# Swapping residues in a nanobody against a DUF4327 family protein

The starting design is a 125-residue nanobody modelled against a largely helical patch of a DUF4327 family protein from Leptolyngbyaceae. Every structure and outcome here is a computer prediction, with nothing measured in a lab.

Target sequence: MNQQVIHPMVKLQRQVRSLLDSKLLKPTDSLWKIALLYGDDWSFWKQELLAYDFTMQDPVSELLAVESWEDDGEE

Starting nanobody: QVQLVESGGGVVQTGDSLMLSCTVSGHILGSYAAGWFRQTPRKQREFVAAIWDDSGRTIYGNSVKGRFTVSRDNAKNMVYLRMNSLKPEDTAVYFCAVVAVVLDDDSGGEPQLYWGQGTQVTVSS

Backbone model:
Amino acid sequence: MNQQVIHPMVKLQRQVRSLLDSKLLKPTDSLWKIALLYGDDWSFWKQELLAYDFTMQDPVSELLAVESWEDDGEE
Amino acid sequence: QVQLVESGGGVVQTGDSLMLSCTVSGHILGSYAAGWFRQTPRKQREFVAAIWDDSGRTIYGNSVKGRFTVSRDNAKNMVYLRMNSLKPEDTAVYFCAVVAVVLDDDSGGEPQLYWGQGTQVTVSS
Repeated sequence: MNQQVIHPMVKLQRQVRSLLDSKLLKPTDSLWKIALLYGDDWSFWKQELLAYDFTMQDPVSELLAVESWEDDGEE
Repeated sequence: QVQLVESGGGVVQTGDSLMLSCTVSGHILGSYAAGWFRQTPRKQREFVAAIWDDSGRTIYGNSVKGRFTVSRDNAKNMVYLRMNSLKPEDTAVYFCAVVAVVLDDDSGGEPQLYWGQGTQVTVSS
């Protein structure tokens, strides 16, 4: 049982990229616009975004530009 | 505090139309988006439709696209969902939701997602 563990932010990026591909979001849309699409899951994703120093006014394209994620638990 | 109150739910027949309304009240400093979700027992709320305040752009879930229309009237602080060609599988509790900045919330000025109480829509075959 060697299931790949996908970093939560990579999972978010994939979901958001799918929304862009479907024209449900634009690259210039602010991150808060995904709140209404995530519904009950939004509080979790908002906290993750804030933990990585995003603001809700940052564009979706900024989230998608990140190529690797590092946990802040290490200096 | 913000309050969202849905109305217009009820029992209808397959093929009928129904319009839901959502009254949004409270000390809102900025309204950003509004939308609708629905929930059946033992399931998470399903996305139905959304409209963004800055563009008026609308988005629909695949199961309702072409049948439902979301709209808003910012002068009246109302959000609407017109549901046409209703099917038994549309039976659910429908929730209004808004993304807004309100006075005296814990957001620190960030937009937050707020929910209404829900209104029951039942579609008989």

Numbering runs sequentially along each chain, not by an antibody scheme. The binder's A50 and V99 meet target L36, while its Y32, W52, V99 and P111 surround target W32. Binder F47 and I59 cover target L37, and binder F37, L113 and W115 lie against target G39. Salt bridges join binder R45, D54 and R57 to target D40, K33 and D29, respectively.

Each round is compared with the parent sequence, the best design so far.

## Round 1: Y to L at position 32, W to E at position 52

Binder Y32, in CDR1, rests on target W32, and binder W52, in CDR2, touches target L25, W32 and K33. If the binder takes on both swaps, its engagement will likely be impaired.

The variant cannot be placed confidently on the target. Losing two aromatic rings while adding a charge may be costly, but neither swap can be blamed alone.

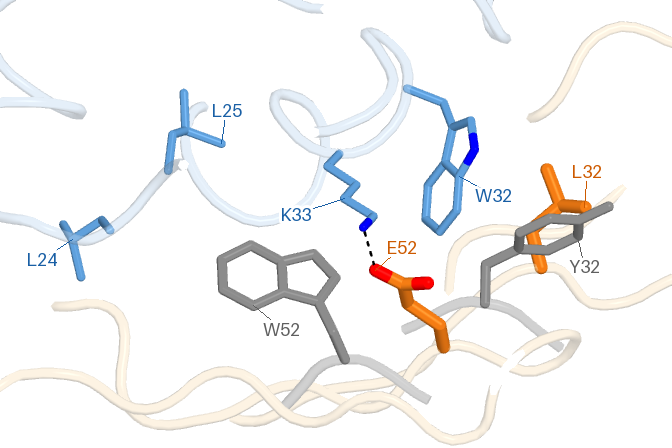
Y to L at position 32 and W to E at position 52, with old side chains gray, new ones orange, and target L24, L25, W32 and K33 blue. Only one of the repeated predictions is pictured each time, with dashes for its possible hydrogen bonds; the description keeps to bonds found in a majority of the models.

## Round 2: G to S at position 35

Binder G35, in CDR1, only grazes target L36. With serine here, predicted binding stays about flat, and the parent sequence stands.

Serine touches target L36 and hydrogen-bonds to its backbone. Other contacts shift, including binder F37 gaining target L37 and binder A50 losing target L36, so gains and losses may cancel.

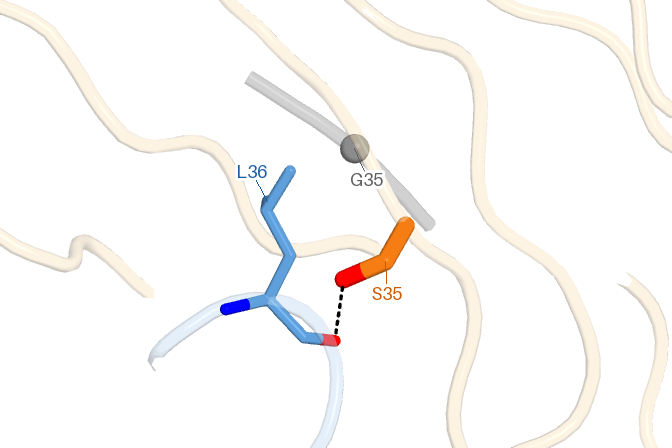
G to S at position 35, beside target L36.

## Round 3: P to Y at position 111

Binder P111, in CDR3, lies against target W32, and its backbone hydrogen-bonds to target K46. The tyrosine variant is predicted to come out ahead, and it becomes the parent sequence.

Y111 keeps both interactions, while binder A33 replaces binder Y32 against target W32. A broad aromatic ring plausibly suits that tryptophan better than proline's small ring does.

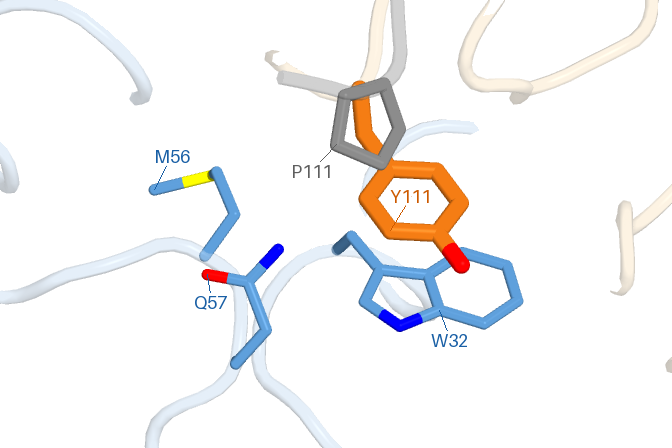
P to Y at position 111, with target W32, M56 and Q57.

## Round 4: W to F at position 52

In the new parent sequence, binder W52 leans on target K33 and hydrogen-bonds to its backbone. Introducing phenylalanine leaves predicted affinity essentially unchanged, and the swap is not kept.

F52 still touches target K33 but has no ring nitrogen to donate the hydrogen bond, which suggests that this bond adds little.

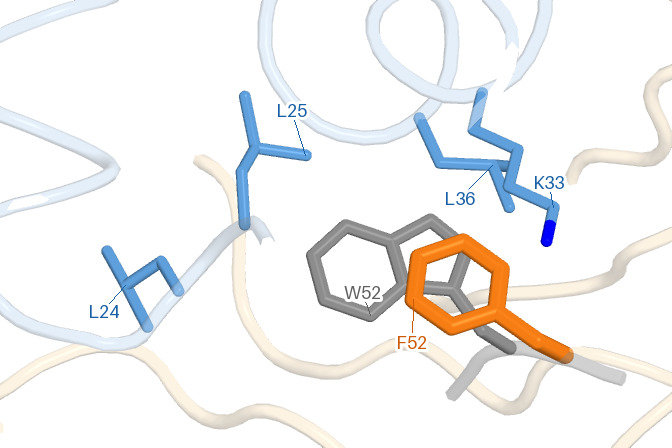
W to F at position 52, with target L24, L25, K33 and L36.

## Round 5: V to G at position 99

Binder V99, in CDR3, nestles among target W32, A35 and L36. One would expect the glycine variant to bind more weakly than the parent sequence.

Only a glancing contact with target L36 remains. Removing the side chain probably leaves a gap in the hydrophobic centre of the interface.

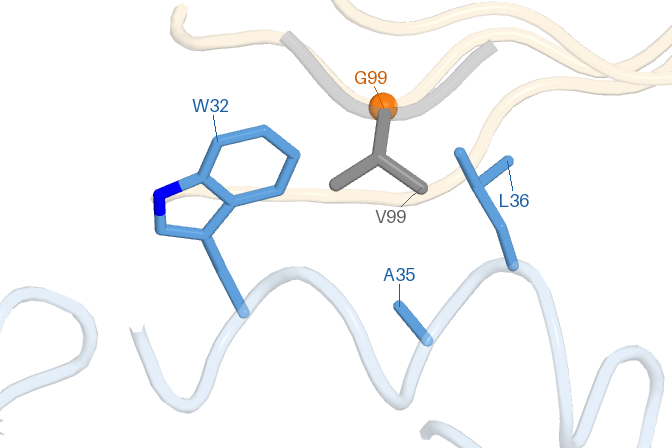
V to G at position 99, with target W32, A35 and L36.

## Round 6: Y to L at position 111

Binder Y111 meets target W32 and bonds through its backbone to target K46. If the binder takes on leucine, engagement will likely suffer.

L111 retains both interactions, and binder E110 even gains a salt bridge to target K46. The contacts do not explain the decline, though leucine may match tryptophan less well than a flat ring does.

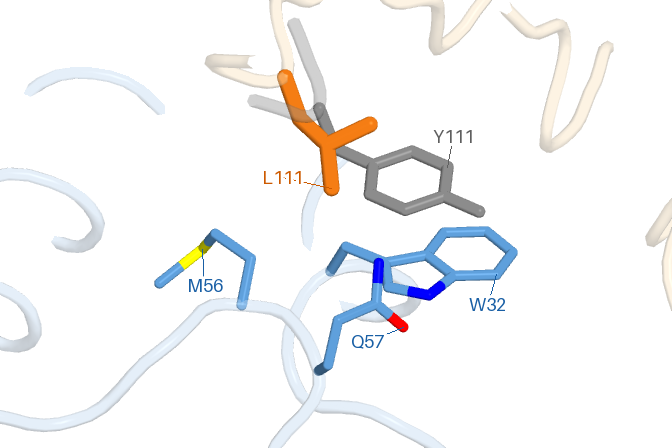
Y to L at position 111, with target W32, M56 and Q57.

## Round 7: R to P at position 57

Binder R57, in CDR2, forms a salt bridge with target D29 and hydrogen-bonds to the backbone of target L24. It also touches target K26 and sits near target K33, both positive like itself. With proline, modelled binding goes down.

P57 makes no lasting contact. Arginine's polar bonds seem to outweigh the nearby repulsion, and proline may also strain the loop.

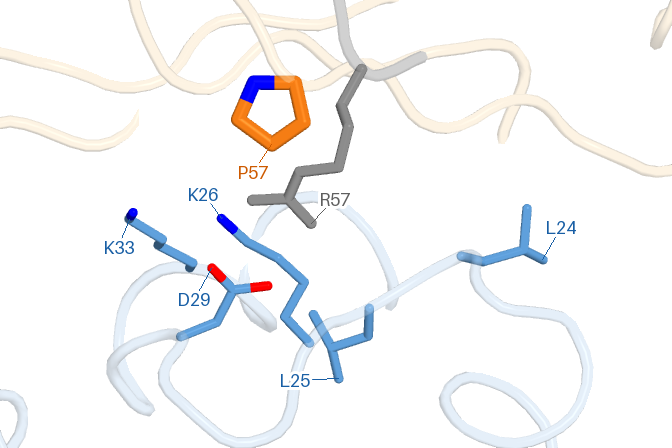
R to P at position 57, with target L24, L25, K26, D29 and K33.

## Round 8: D to Y at position 53

In this parent sequence, binder D53 in CDR2 forms a salt bridge with target K33. The tyrosine variant is predicted to finish far behind.

Y53 finds no steady partner, although binder Y32 regains target W32. The likely cost is the lost negative charge beside the target's lysine, which a bulky neutral ring cannot replace.

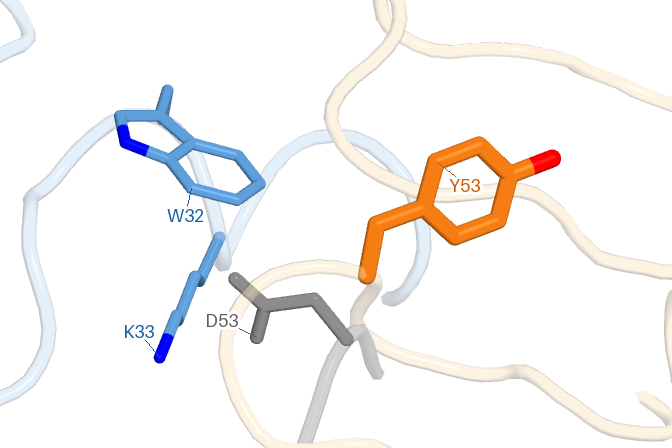
D to Y at position 53, with target W32 and K33.

## Round 9: G to T at position 35

Binder G35 still just brushes target L36. Introducing threonine sharply decreases predicted affinity.

No reliable bound arrangement emerges, so there are no new contacts to read. Since serine was tolerated in the starting design, threonine's extra methyl group may be more than this space can hold.

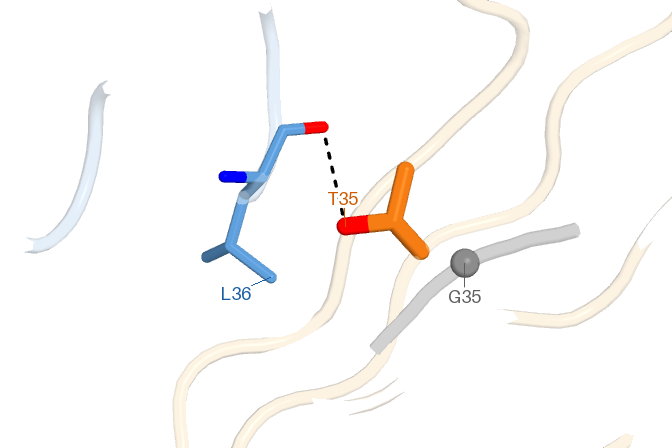
G to T at position 35, beside target L36.

## Round 10: Y to K at position 111

Binder Y111 sits against target W32, with its backbone bonded to target K46. One would expect the lysine variant to bind far more weakly.

Its placement on the target is uncertain. Lysine removes the ring and brings a positive charge near target K46, which could explain why it fares worse than leucine.

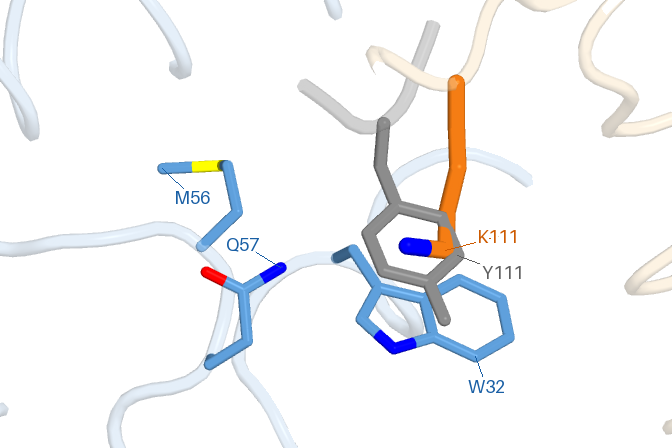
Y to K at position 111, with target W32, M56 and Q57.

## Round 11: Y to W at position 32

Binder Y32 now only skims the target's W32. If the binder takes on tryptophan here, engagement will likely be enhanced, and the swap is carried forward.

The new ring makes equally little contact. However, binder S31 now reaches target W32 and binder Y111 reaches target M56, while binder R57 eases off target K26. The benefit may be indirect, through the way the loops settle.

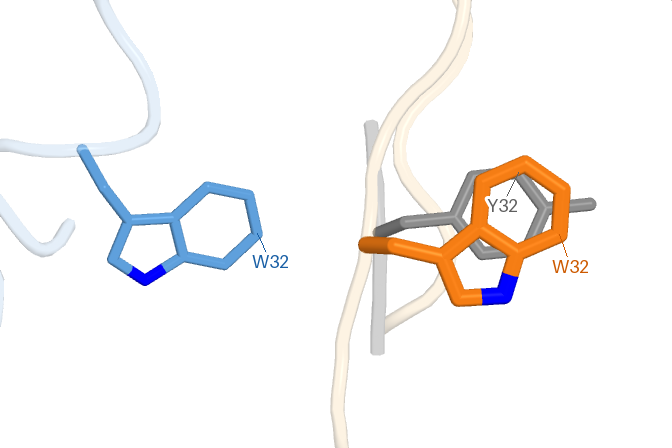
Y to W at binder position 32, beside target W32.

## Round 12: L to N at position 113

Binder L113, in CDR3, covers target G39 and W42. If asparagine replaces it, computed binding goes down.

N113 keeps only target W42. Binder F47 and A50 also lose target L36, and binder Y111 loses target M56, suggesting that the nonpolar leucine helps seat a wider stretch of the interface.

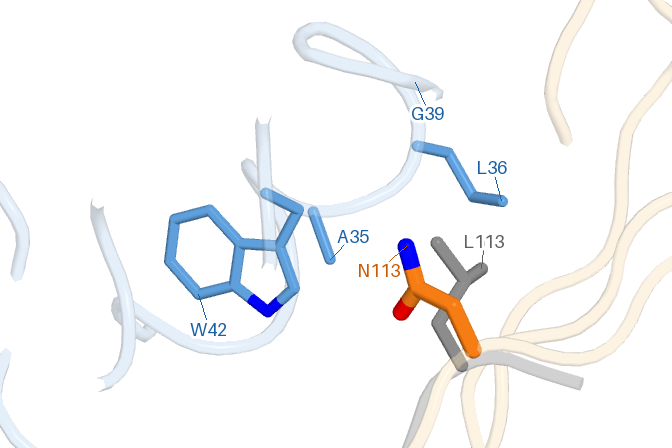
L to N at position 113, with target A35, L36, G39 and W42.

## Round 13: Y to P at position 111

Binder Y111 now touches target W32 and M56 and keeps its backbone bond to target K46. Restoring the original proline should, by prediction, put the design behind the parent sequence.

P111 touches the same pair but lacks the hydrogen bond, and binder W52 loses its bond to the backbone of target K33. The result again fits a preference for an aromatic ring here.

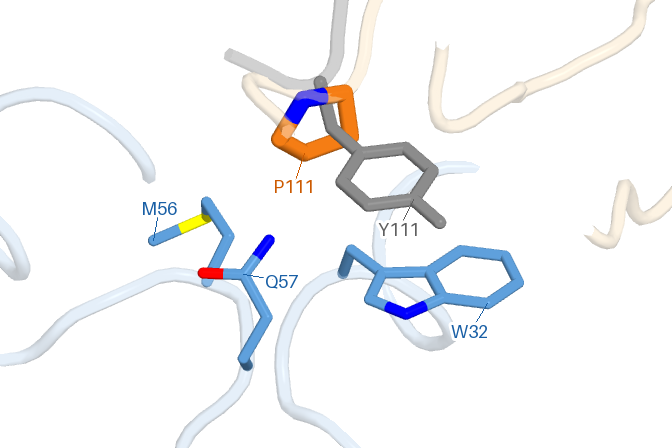
Y to P at position 111, with target W32, M56 and Q57.

## Round 14: W to N at position 32, V to M at position 99

Binder W32 grazes target W32, while binder V99 contacts target W32, A35 and L36. Introducing both swaps lowers predicted affinity.

Binder N32 remains marginal. M99 trades target L36 for target W42, and binder A33 picks up that leucine. Either the lost ring or the longer methionine could be responsible.

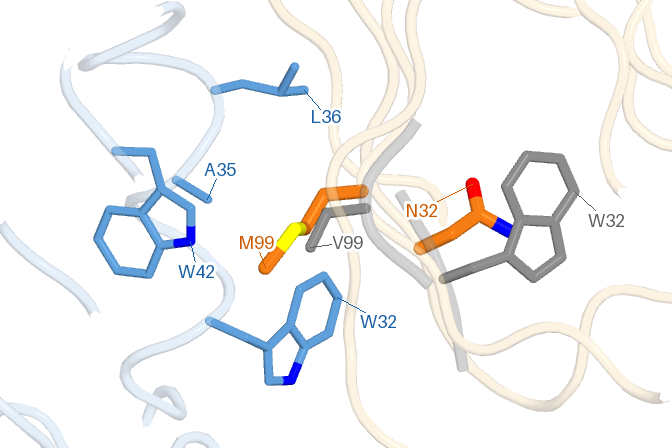
W to N at position 32 and V to M at position 99, with target W32, A35, L36 and W42.

## Round 15: V to H at position 99

Binder V99 fills the space beside target W32, A35 and L36. The histidine variant is expected to bind more weakly than the parent sequence.

H99 keeps target W32 and A35 and hydrogen-bonds to the tryptophan's backbone. It cedes target L36 to binder A33, and binder Y111 loses target M56. The added bond apparently cannot make up for a poorer nonpolar fit.

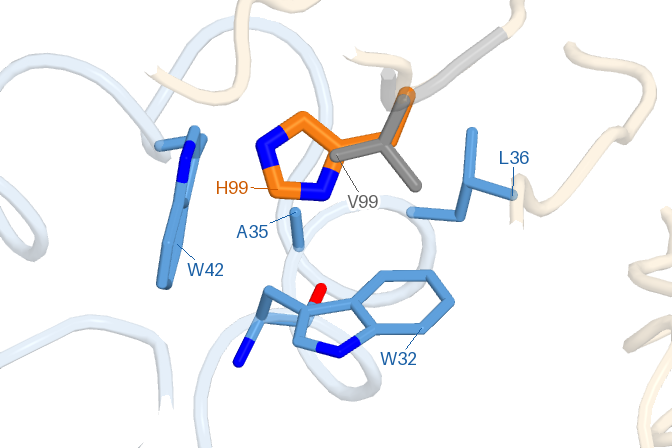
V to H at position 99, with target W32, A35, L36 and W42.

## Round 16: L to S at position 29, Y to P at position 111

Binder L29, in CDR1, has no consistent target contact, whereas binder Y111 engages target W32, M56 and K46. With both swaps, engagement will likely be impaired.

S29 stays clear of the target, and P111 keeps all of tyrosine's partners, including the backbone bond, so the contacts offer no explanation. Proline alone was unfavorable in round 13, making it the likelier cause.

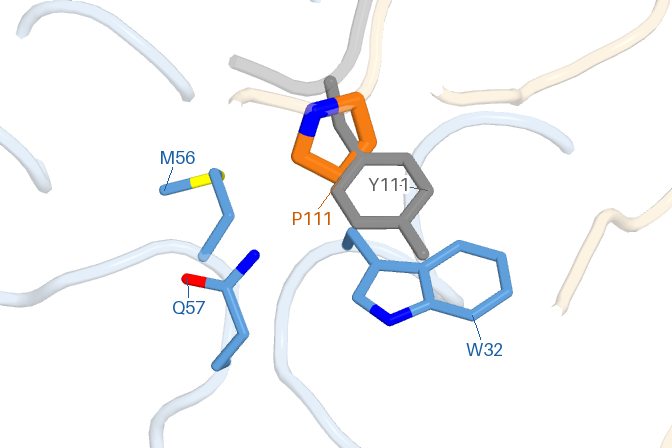
Y to P at position 111, with target W32, M56 and Q57.

## Round 17: A to D at position 33

Binder A33, in CDR1, lightly brushes target W32 and L36. If aspartate is placed here, predicted binding falls.

D33 forms a salt bridge with target K33, but binder S31 loses target W32 and binder V99 loses target A35. A larger, charged group beside the hydrophobic centre may cost more in fit and shed water than the bridge repays.

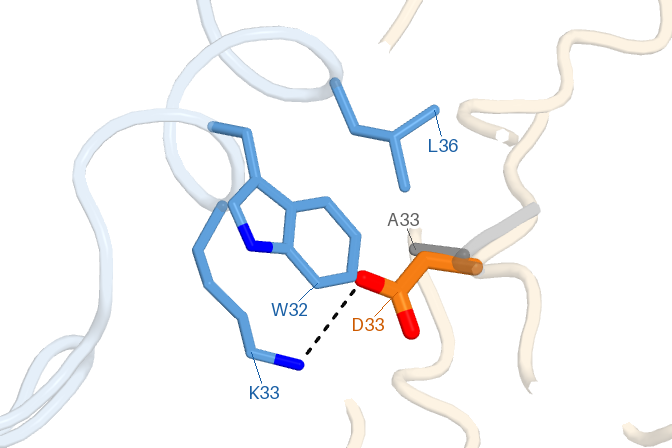
A to D at position 33, with target W32, K33 and L36.

## Round 18: A to G at position 33, W to F at position 52

Binder A33 skims target W32 and L36. Binder W52 touches target K33 and L37 and hydrogen-bonds to the lysine's backbone. The double swap is predicted to come out ahead, and it becomes the parent sequence.

G33 stays in light contact. F52 gives up the hydrogen bond and target L37 but now lies against target W32, K33 and L36, and binder R57 regains target K26. Phenylalanine alone was neutral in an earlier parent sequence, so glycine may give the ring room to settle, though glycine was never tried alone.

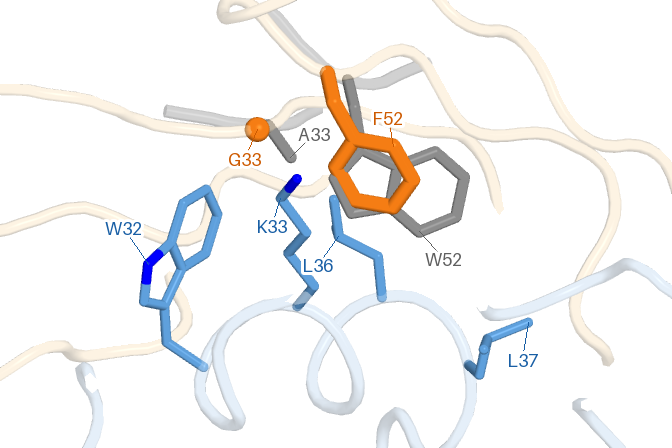
A to G at position 33 and W to F at position 52, with target W32, K33, L36 and L37.

## Round 19: V to L at position 99

Binder V99 still sits among target W32, A35 and L36. Introducing leucine greatly decreases predicted affinity.

L99 touches the same residues, while binder Q112 loses a hydrogen bond to target K46. That hardly explains so large a drop, but with the other swaps here it suggests a space closely fitted to valine.

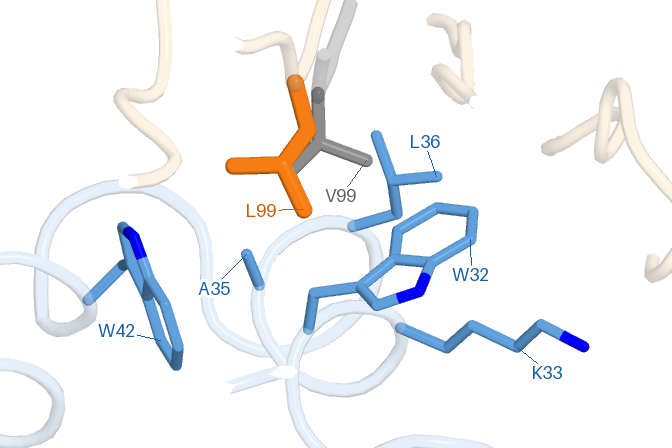
V to L at position 99, with target W32, K33, A35, L36 and W42.

## The resulting design

The best design is the one from round 18. It carries Y to W at position 32, A to G at position 33, W to F at position 52 and P to Y at position 111. Its interface is confidently modelled, and it is predicted to bind far better than the start.

Final sequence: QVQLVESGGGVVQTGDSLMLSCTVSGHILGSWGAGWFRQTPRKQREFVAAIFDDSGRTIYGNSVKGRFTVSRDNAKNMVYLRMNSLKPEDTAVYFCAVVAVVLDDDSGGEYQLYWGQGTQVTVSS

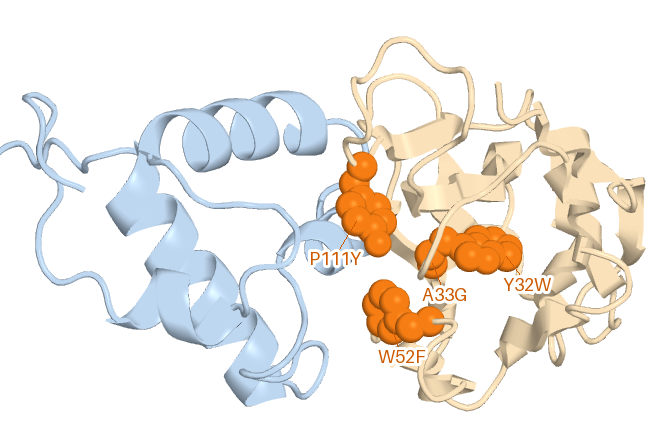
The final complex, with the target pale blue, the binder pale orange and the changed side chains as orange spheres.

## What this target wants from a binder

The predictions favor a close nonpolar fit around target W32, A35 and L36. On the binder, that means compact valine at 99, tyrosine at 111 and an aromatic ring at 52, best as phenylalanine paired with glycine at 33. Tryptophan at binder position 32 seems to help indirectly. Binder L113 and the framework's F37, F47 and W115 extend the cover across target L37, G39 and W42.

Around this centre, the predictions favor keeping binder D53 near target K33 and binder R57 opposite target D29. The salt bridges from binder R45 and D54 are present in the final design too, though neither residue was varied.

They disfavor shrinking or enlarging binder position 99, adding charge at 33 or 111, placing polar asparagine at 113, and crowding 35 with threonine. A new hydrogen bond or salt bridge brings no predicted gain here when nonpolar contacts are lost along with it.